# A nanobody at the strands of a DUF7352 protein

We began with a nanobody modelled against a DUF7352 domain-containing protein from Oceanospirillales, with its CDR2 and CDR3 loops resting on the target's strands.

Target sequence: MKTIHKYPLQEGINTLTLKQGFRIVRSEYLLIEKAVYLWIEEPLAVATPECSCQFKVVKTGEPIPENYVYLDTALDTLGPEAYHVYQLPAQEKQYQLSEVLQPPRKINQAALALLRQY

Starting nanobody: QVQLQESGGGLVAAGGSLRLSCAASGNISSFDSMGWYRQAPGKERELVASINRRGIISYADSVKGRFTISRDNAKNTVYLAMASLKPEDTAVYYCAAALPRGGLAYNYGEEDYDYWGQGTQVTVSS

Co-folded model of the target and the binder:
Amino acid sequence: MKTIHKYPLQEGINTLTLKQGFRIVRSEYLLIEKAVYLWIEEPLAVATPECSCQFKVVKTGEPIPENYVYLDTALDTLGPEAYHVYQLPAQEKQYQLSEVLQPPRKINQAALALLRQY
Amino acid sequence: QVQLQESGGGLVAAGGSLRLSCAASGNISSFDSMGWYRQAPGKERELVASINRRGIISYADSVKGRFTISRDNAKNTVYLAMASLKPEDTAVYYCAAALPRGGLAYNYGEEDYDYWGQGTQVTVSS
């Protein structure tokens, strides 16, 4: 059995704790709330493992690391602003990620996983 | 009808390397997540590594830094490069693939994988 939850996002990096097997349904800018929201479908079973997931909200023209994955764009229907939602790579909790201010360009595929502490 | 065929398993000494391959009979660009699971005797099957069509990779903690998953859509193949092998890596390794679930993104658990290979034995001797 599943349900859909609504999560507010602030501009910048957001960390959500979600049940494994979640599905991101859509994003929208809610005028009354003045924030971007994600609607996320999640399992209701209490024993379902959880994961920590990160999303970044950026405005048009802001720089985006190449390893972030585009999800959706939420438009402010009253103004010109567009808020772009990106998903960050899994497992951003390792010291090597925080130590590397900018990953070296020669770090190959799966380099983030290799740079994480074992 | 989709079929997954593992290859590259076998016997290797501790500290050695192996490369597993999983060839799909269908176009693997139609799958979202592909991955490797393993099951040692008397243990539950566990995720080793996964990669989705957008290139997001996940590894089990026990294999980080030693194993590398990759996906070649042109060859309809997913790979697992295994280095610095340990006796505890001994298991049957299964390739798995999951169809897209819709929405902007989906987080796949073991029960969400639609297709499974027959498995290939990896044995690491001390």
């Amino acid at each position: 059995m599943k349900t859909i939850h609504k999560y507010p996002l602030q501009e910048g990096i957001n960390t959500l704790t979600l049940k494994q097997g979640f599905r991101i349904v859509r994003s929208e800018y809610l005028l009354i709330e003045k924030a971007v929201y994600l609607w996320i479908e999640e399992p209701l079973a209490v024993a379902t493992p959880e994961c920590s997931c990160q999303f970044k909200v950026v405005k048009t023209g802001e720089p985006i690391p190449e390893n972030y994955v585009y999800l959706d764009t939420a438009l402010d229907t009253l103004g010109p602003e567009a808020y772009h939602v990106y998903q960050l790579p899994a497992q951003e909790k390792q010291y090597q990620l925080s130590e590397v201010l900018q990953p070296p360009r020669k770090i190959n595929q799966a380099a983030l996983a290799l740079l994480r502490q074992y | 009808q989709v079929q997954l065929q593992e290859s590259g398993g076998g016997l290797v000494a501790a500290g050695g390397s192996l490369r597993l391959s999983c060839a799909a009979s269908g176009n693997i660009s139609s799958f979202d997540s592909m991955g490797w699971y393993r099951q040692a005797p008397g243990k539950e099957r566990e995720l080793v590594a996964s990669i989705n069509r957008r290139g997001i990779i996940s590894y089990a903690d026990s294999v980080k830094g030693r194993f590398t998953i990759s996906r070649d859509n042109a060859k309809n193949t997913v790979y697992l490069a295994m280095a610095s092998l340990k006796p505890e890596d001994t298991a049957v390794y299964y390739c798995a693939a999951a169809l897209p679930r819709g929405g902007l993104a989906y987080n796949y658990g073991e029960e969400d994988y639609d297709y499974w290979g027959q498995g290939t034995q990896v044995t690491v001797s001390s």

With each chain numbered sequentially, Leu104, Ala105 and Asn107 of CDR3 paired backbone to backbone with the target's Gly21, Phe22 and Ile24, while the backbone of Arg101 hydrogen-bonded to target Arg23. The side chains of Leu104 and Tyr106 supplied much of the packing. In CDR2, Arg54 and Ile56 leaned on target Val69.

Every structure and binding effect here was computed, and would need an experiment to confirm it. Each new design was made from the best so far, which I'll call the working design.

## The CDR3 strand and the target's Val69 patch

We first swapped Leu99 to Val and Tyr106 to Trp, and predicted affinity declined. Leu99 had no stable contact, whereas Tyr106 had lain across target Gly21, Phe22 and Arg23. A larger ring may have fitted poorly there, but the variant could not be placed reliably. The starting design stayed.

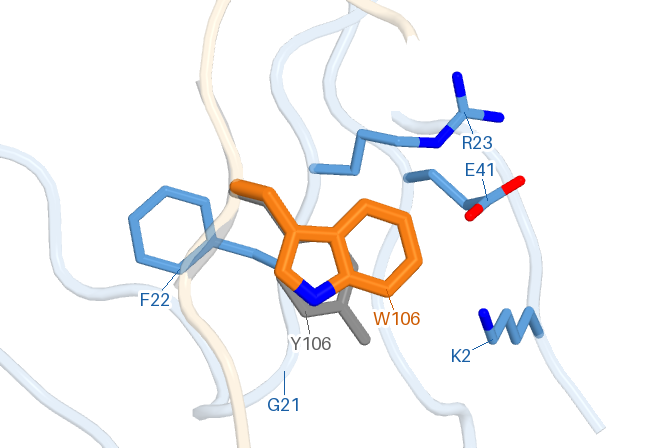
Tyr106 to Trp near target Gly21, Phe22 and Arg23, with the old side chain gray, the new one orange and target residues blue. In every panel, a dashed line is a polar contact in that particular model; the discussion ignores those that don't recur across predictions.

Next came Arg54 to Ser with Ile56 to Leu, which, per the model, probably enhanced recognition. Ser54 only grazed target Val69, while Leu56 kept the packing against target Val69 and Gln87. The nanobody shifted, and its Asn107 left target Gln20. Leucine's shape perhaps suited this patch, though the contacts offered no clear explanation. Both swaps were kept.

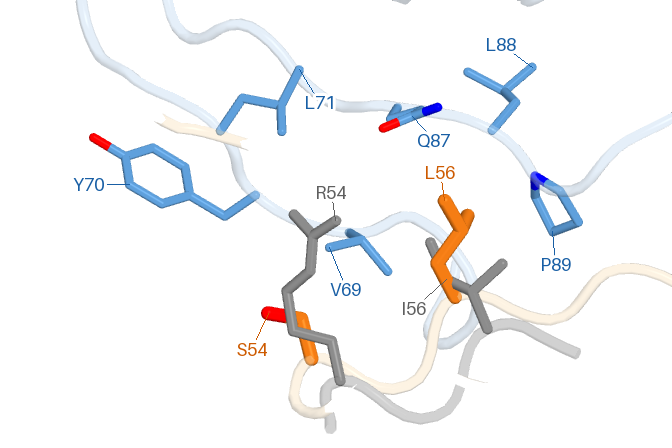
Arg54 to Ser and Ile56 to Leu near target Val69, Tyr70 and Gln87.

As far as predicted binding went, Ala105 to Gly was beneficial. Glycine gave up alanine's packing against target Ile24 but kept the backbone hydrogen bond. Losing a contact can evidently help: removing the methyl group may have let the paired backbones settle more comfortably. Gly105 joined the working design.

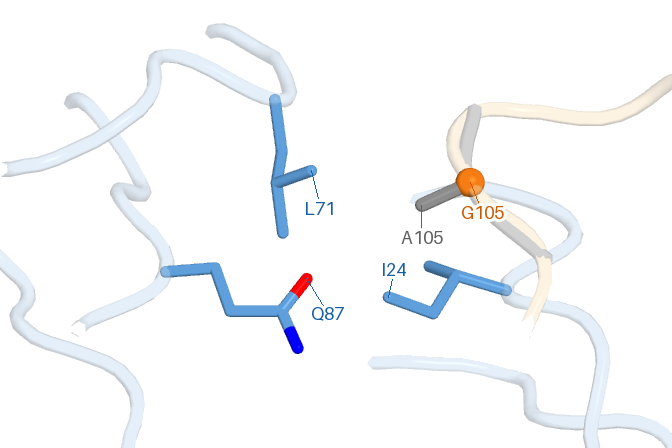
Ala105 to Gly beside target Ile24, Leu71 and Gln87.

With Asn107 to Gly, computed affinity showed no real departure from the working design. The backbone bonds to target Gly21 and Phe22 survived the loss of the side chain's contacts. As the pose shifted, binder Tyr106 gained a hydrogen bond to the backbone of target Gly21, possibly in compensation. The working design kept Asn107.

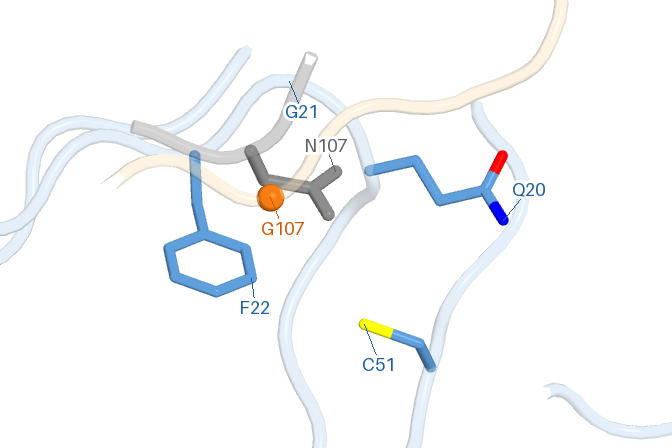
Asn107 to Gly beside target Gln20, Gly21 and Phe22.

Gly105 to Trp with Asn107 to His, according to the model, probably impaired recognition severely. Both positions had paired with the target's Gly21 to Ile24 stretch, and no dependable pose emerged afterward. I suspect the rings crowded a place where backbones had to approach closely. Neither swap was kept.

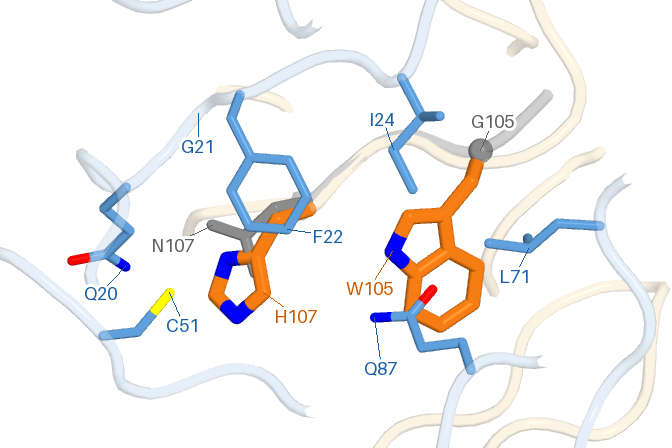
Gly105 to Trp and Asn107 to His, laid onto the earlier pose near target Gly21, Phe22 and Ile24.

For modelled binding, Gly102 to Ser with Gly105 to Gln was highly detrimental. Gly102 had brushed target Arg23, and Gly105 had bonded to target Ile24. The variant's placement was uncertain, but side chains could have cost this loop either room or flexibility. Both glycines stayed.

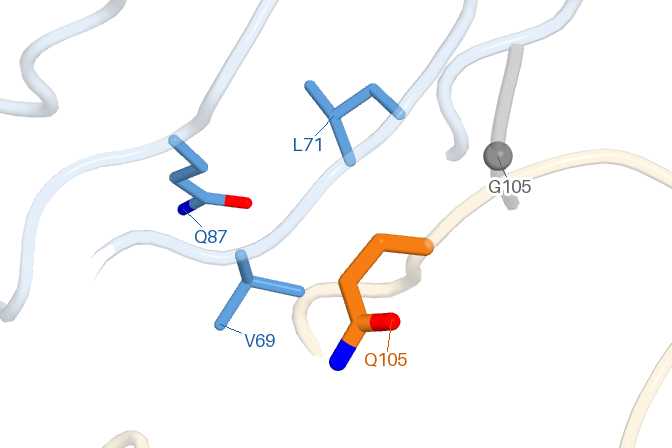
Gly105 to Gln near target Val69, Leu71 and Gln87.

## CDR2 and the target's Ala90 to Glu92 stretch

Ser54 back to Arg, together with Tyr59 to Asn, brought an improvement in predicted affinity. Arg54 lay against target Val69 and now hydrogen-bonded to the backbone of target Tyr70. Where Tyr59 had made no lasting contact, Asn59 paired its backbone with target Glu92, and binder Ile57 did likewise with target Ala90. CDR2 seemed to have gained its own strand pairing, though either swap could have driven the improvement. Both went forward.

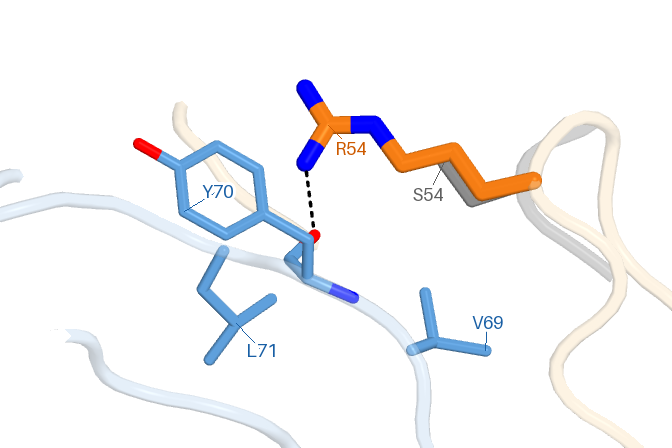
Ser54 to Arg beside target Val69, Tyr70 and Leu71.

Per the model, Arg53 to Ser with Asn107 to Gly probably enhanced recognition. Position 53 had no steady contact before or after. Gly107 paired with target Gly21 and Phe22, and binder Asn59 added a backbone bond to target Ala90. Since Gly107 alone had been neutral earlier, the gain might have come from Ser53 or from the changed surroundings. Both entered the working design.

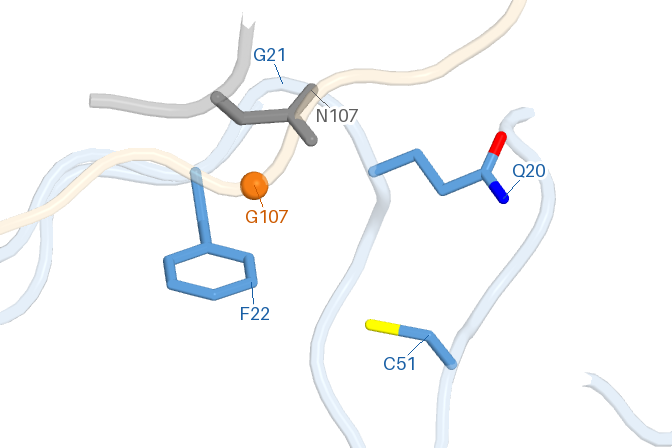
Asn107 to Gly near target Gly21, Phe22 and Cys51.

## CDR3 around the target's Gly21

In terms of expected binding, Tyr106 to Asn with Glu111 to Tyr was detrimental. Tyr106 had covered target Gly21, Phe22 and Arg23 and hydrogen-bonded to that glycine's backbone, whereas Asn106 reached only the arginine. Position 111 made no stable contact either way. Binder Asp112 picked up a bond to target Gly21, apparently too little to replace the ring's broad surface. The pair was dropped.

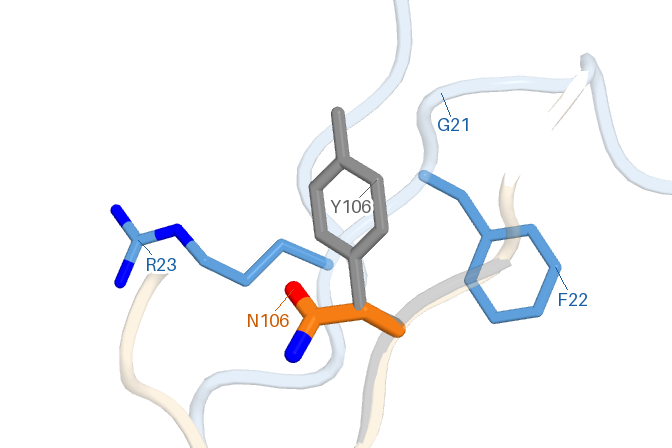
Tyr106 to Asn beside target Gly21, Phe22 and Arg23.

Gly109 to Pro, on its own, produced a steep decline in computed affinity. Glycine had only skimmed target Gln20 and Gly21, yet proline left no trustworthy pose. Its ring restricts the backbone, so it plausibly ruled out a bend the loop needed. Gly109 remained.

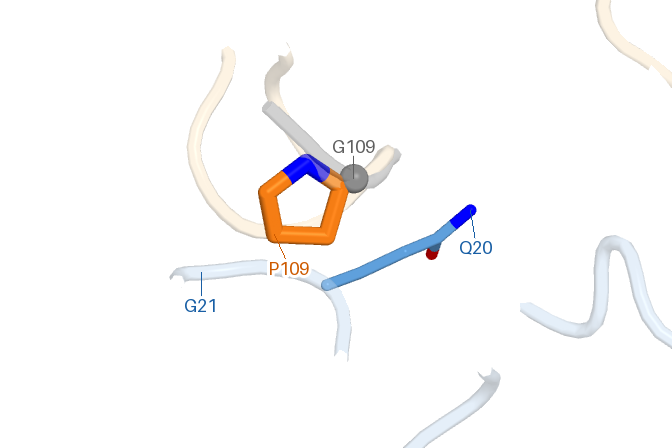
Gly109 to Pro, laid onto the earlier pose near target Gln20 and Gly21.

Asn59 to Arg with Gly107 to Pro probably impaired recognition greatly, by the model's account. Asn59 had paired with target Ala90 and Glu92, and Gly107 with target Gly21 and Phe22. No convincing complex emerged. Proline lacks the amide hydrogen used in strand pairing, which made it a natural suspect, although arginine may have contributed. Neither went forward.

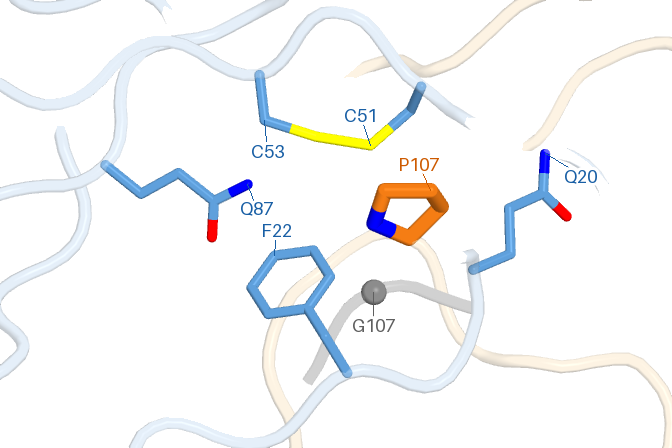
Gly107 to Pro near target Gln20, Phe22 and Cys51.

## The side chains around the target's Val69 and Ile24

As for predicted binding, Leu56 to Ile with Leu104 to Val was strongly detrimental. Leu56 had nestled against target Val69, Gln87 and Leu88, and Leu104 against target Ile24, Val25, Arg26 and Asp72. The new contacts could not be established. Because the starting design had accommodated Ile56, I suspect valine's shorter reach, but that swap was never isolated. Both leucines stayed.

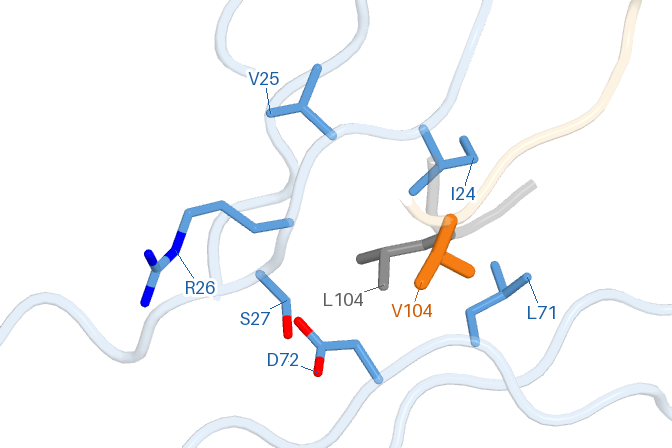
Leu104 to Val among target Ile24, Val25, Arg26 and Asp72.

After Arg54 to Val and Gly107 to Phe, modelled affinity fell far below that of the working design, which stayed in place. There was no reliable pose to inspect. Valine would presumably struggle to match arginine's reach to target Val69 and Tyr70, while phenylalanine may have obstructed the pairing with target Gly21 and Phe22.

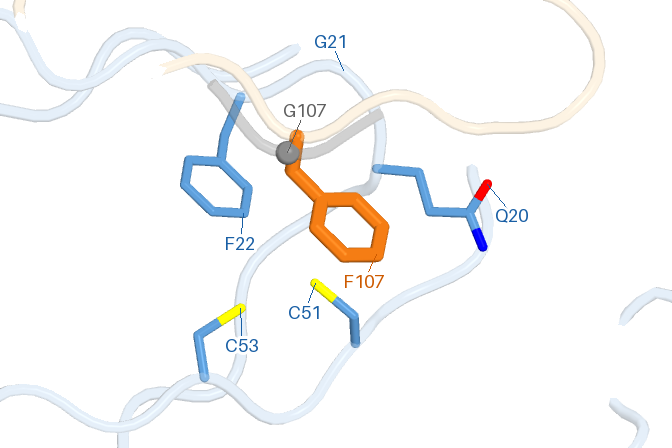
Gly107 to Phe near target Gln20, Gly21 and Phe22.

The model suggested that Gly55 to Pro with Leu56 to Gln probably impaired recognition badly. Position 55 lost its light touch on target Val69. Gln56 still met that valine, but traded packing against target Gln87 and Leu88 for a hydrogen bond to the former. The pose moved, breaking the bonds from binder Arg54 to target Tyr70 and from binder Ile57 and Asn59 to target Ala90. A stiffer, more polar CDR2 seemed to fit poorly, and the design was set aside.

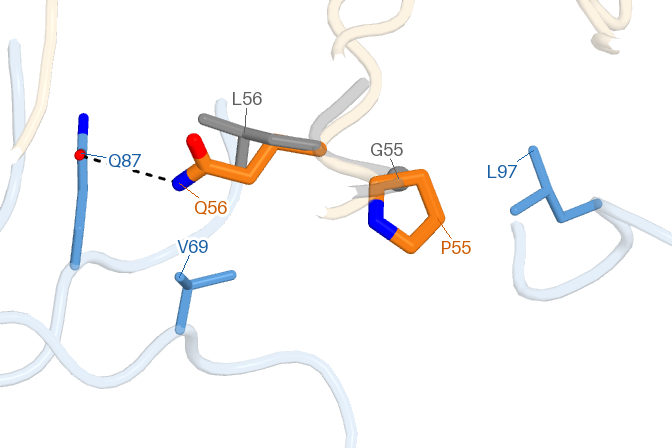
Gly55 to Pro and Leu56 to Gln near target Val69 and Gln87, with the old binder laid onto the new pose.

## The flanks of the paired strands

For computed binding, Ile57 to Phe with Gly109 to Thr was very detrimental. Phe57 kept the backbone bond to target Ala90 and joined binder Leu56 against target Pro89, while Thr109 pressed on target Gln20. But the nanobody shifted, losing the bonds from Asn59 to target Ala90 and from Tyr106 to target Gly21. The added packing apparently came at the cost of alignment. Neither swap was retained.

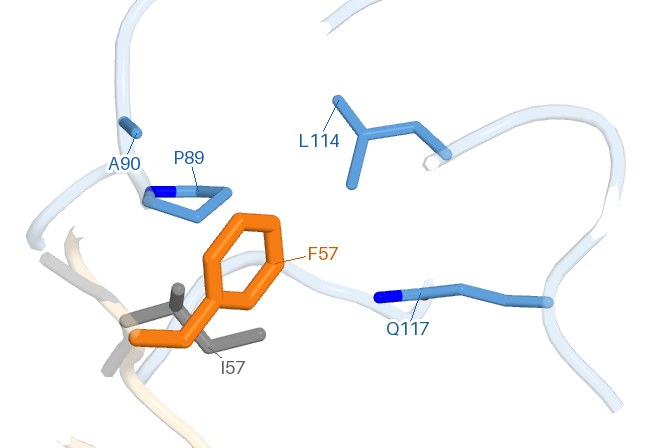
Ile57 to Phe near target Pro89 and Ala90, with the old binder laid onto the new pose.

Ser58 to Gly with Arg101 to Ser gave a large decline in expected affinity. Position 58 lost its faint contact with target Ala90 and Glu92, while Ser101 preserved the backbone bond to target Arg23. In the shifted pose, binder Asn59 lost its bond to target Ala90. These modest changes did not fully explain so large a drop. The working design stood.

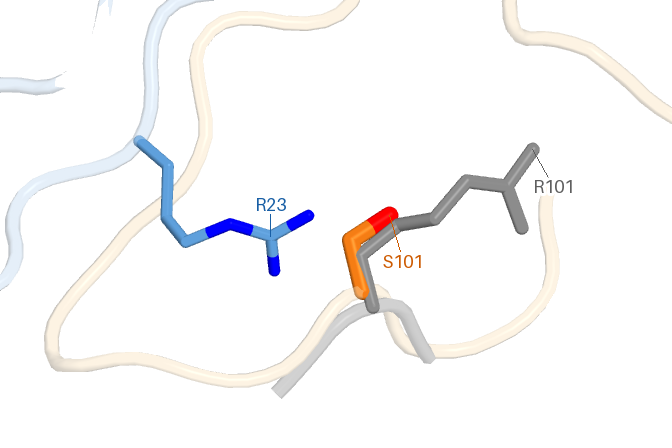
Arg101 to Ser beside target Arg23, with the old binder laid onto the new pose.

Per the model, Gly103 to Asp with Glu110 to Pro probably impaired recognition sharply. Gly103 had lightly touched target Arg23 and Ile24, as Glu110 had target Gln20. The variant could not be positioned with confidence, perhaps because both swaps narrowed the shapes open to CDR3. They were discarded.

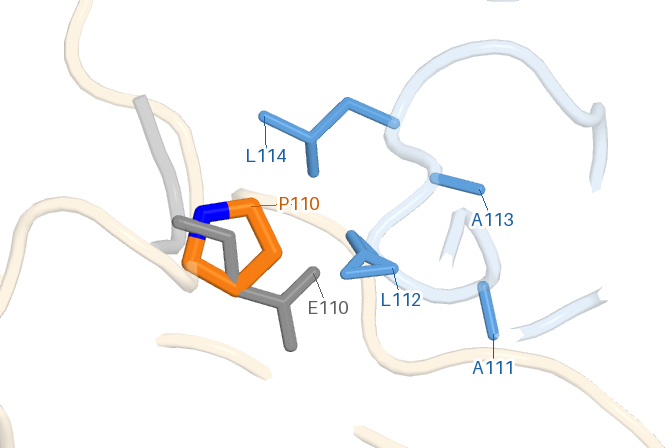
Glu110 to Pro, laid onto the earlier pose near target Ala111, Leu112, Ala113 and Leu114.

## The whole interface

The best design overall carried Arg53 to Ser, Ile56 to Leu, Tyr59 to Asn, Ala105 to Gly and Asn107 to Gly, with Arg54 restored. It was predicted to bind far better than the start. Its confidently modelled interface also drew on the framework, with Leu47 against target Glu92 and Lys64 hydrogen-bonded to target Gln91.

Final nanobody: QVQLQESGGGLVAAGGSLRLSCAASGNISSFDSMGWYRQAPGKERELVASINSRGLISNADSVKGRFTISRDNAKNTVYLAMASLKPEDTAVYYCAAALPRGGLGYGYGEEDYDYWGQGTQVTVSS

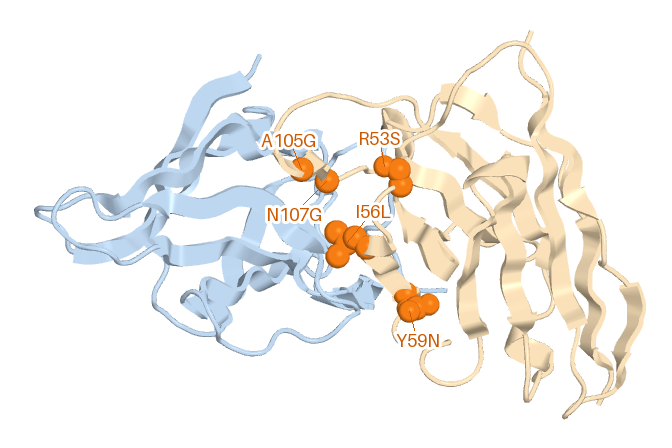
The final complex, with the target pale blue, the binder pale orange and side chains that differ from the start as orange spheres.

So what did this target want? The predictions favored backbone pairing in two places: binder positions 104, 105 and 107 along target Gly21 to Ile24, and binder Ile57 and Asn59 along target Ala90 to Glu92. Around that pairing, they favored leucines at binder positions 56 and 104 for packing, tyrosine at 106 to cover the strand, and arginine at 54 to reach the target's backbone. Most of those preferences were inferred from paired swaps.

Within CDR3, the predictions favored glycine at 105 and accepted glycine or asparagine at 107. They argued against bulk at either position, against proline in the binding loops, and against replacing the neighboring glycines, even those that hardly met the target.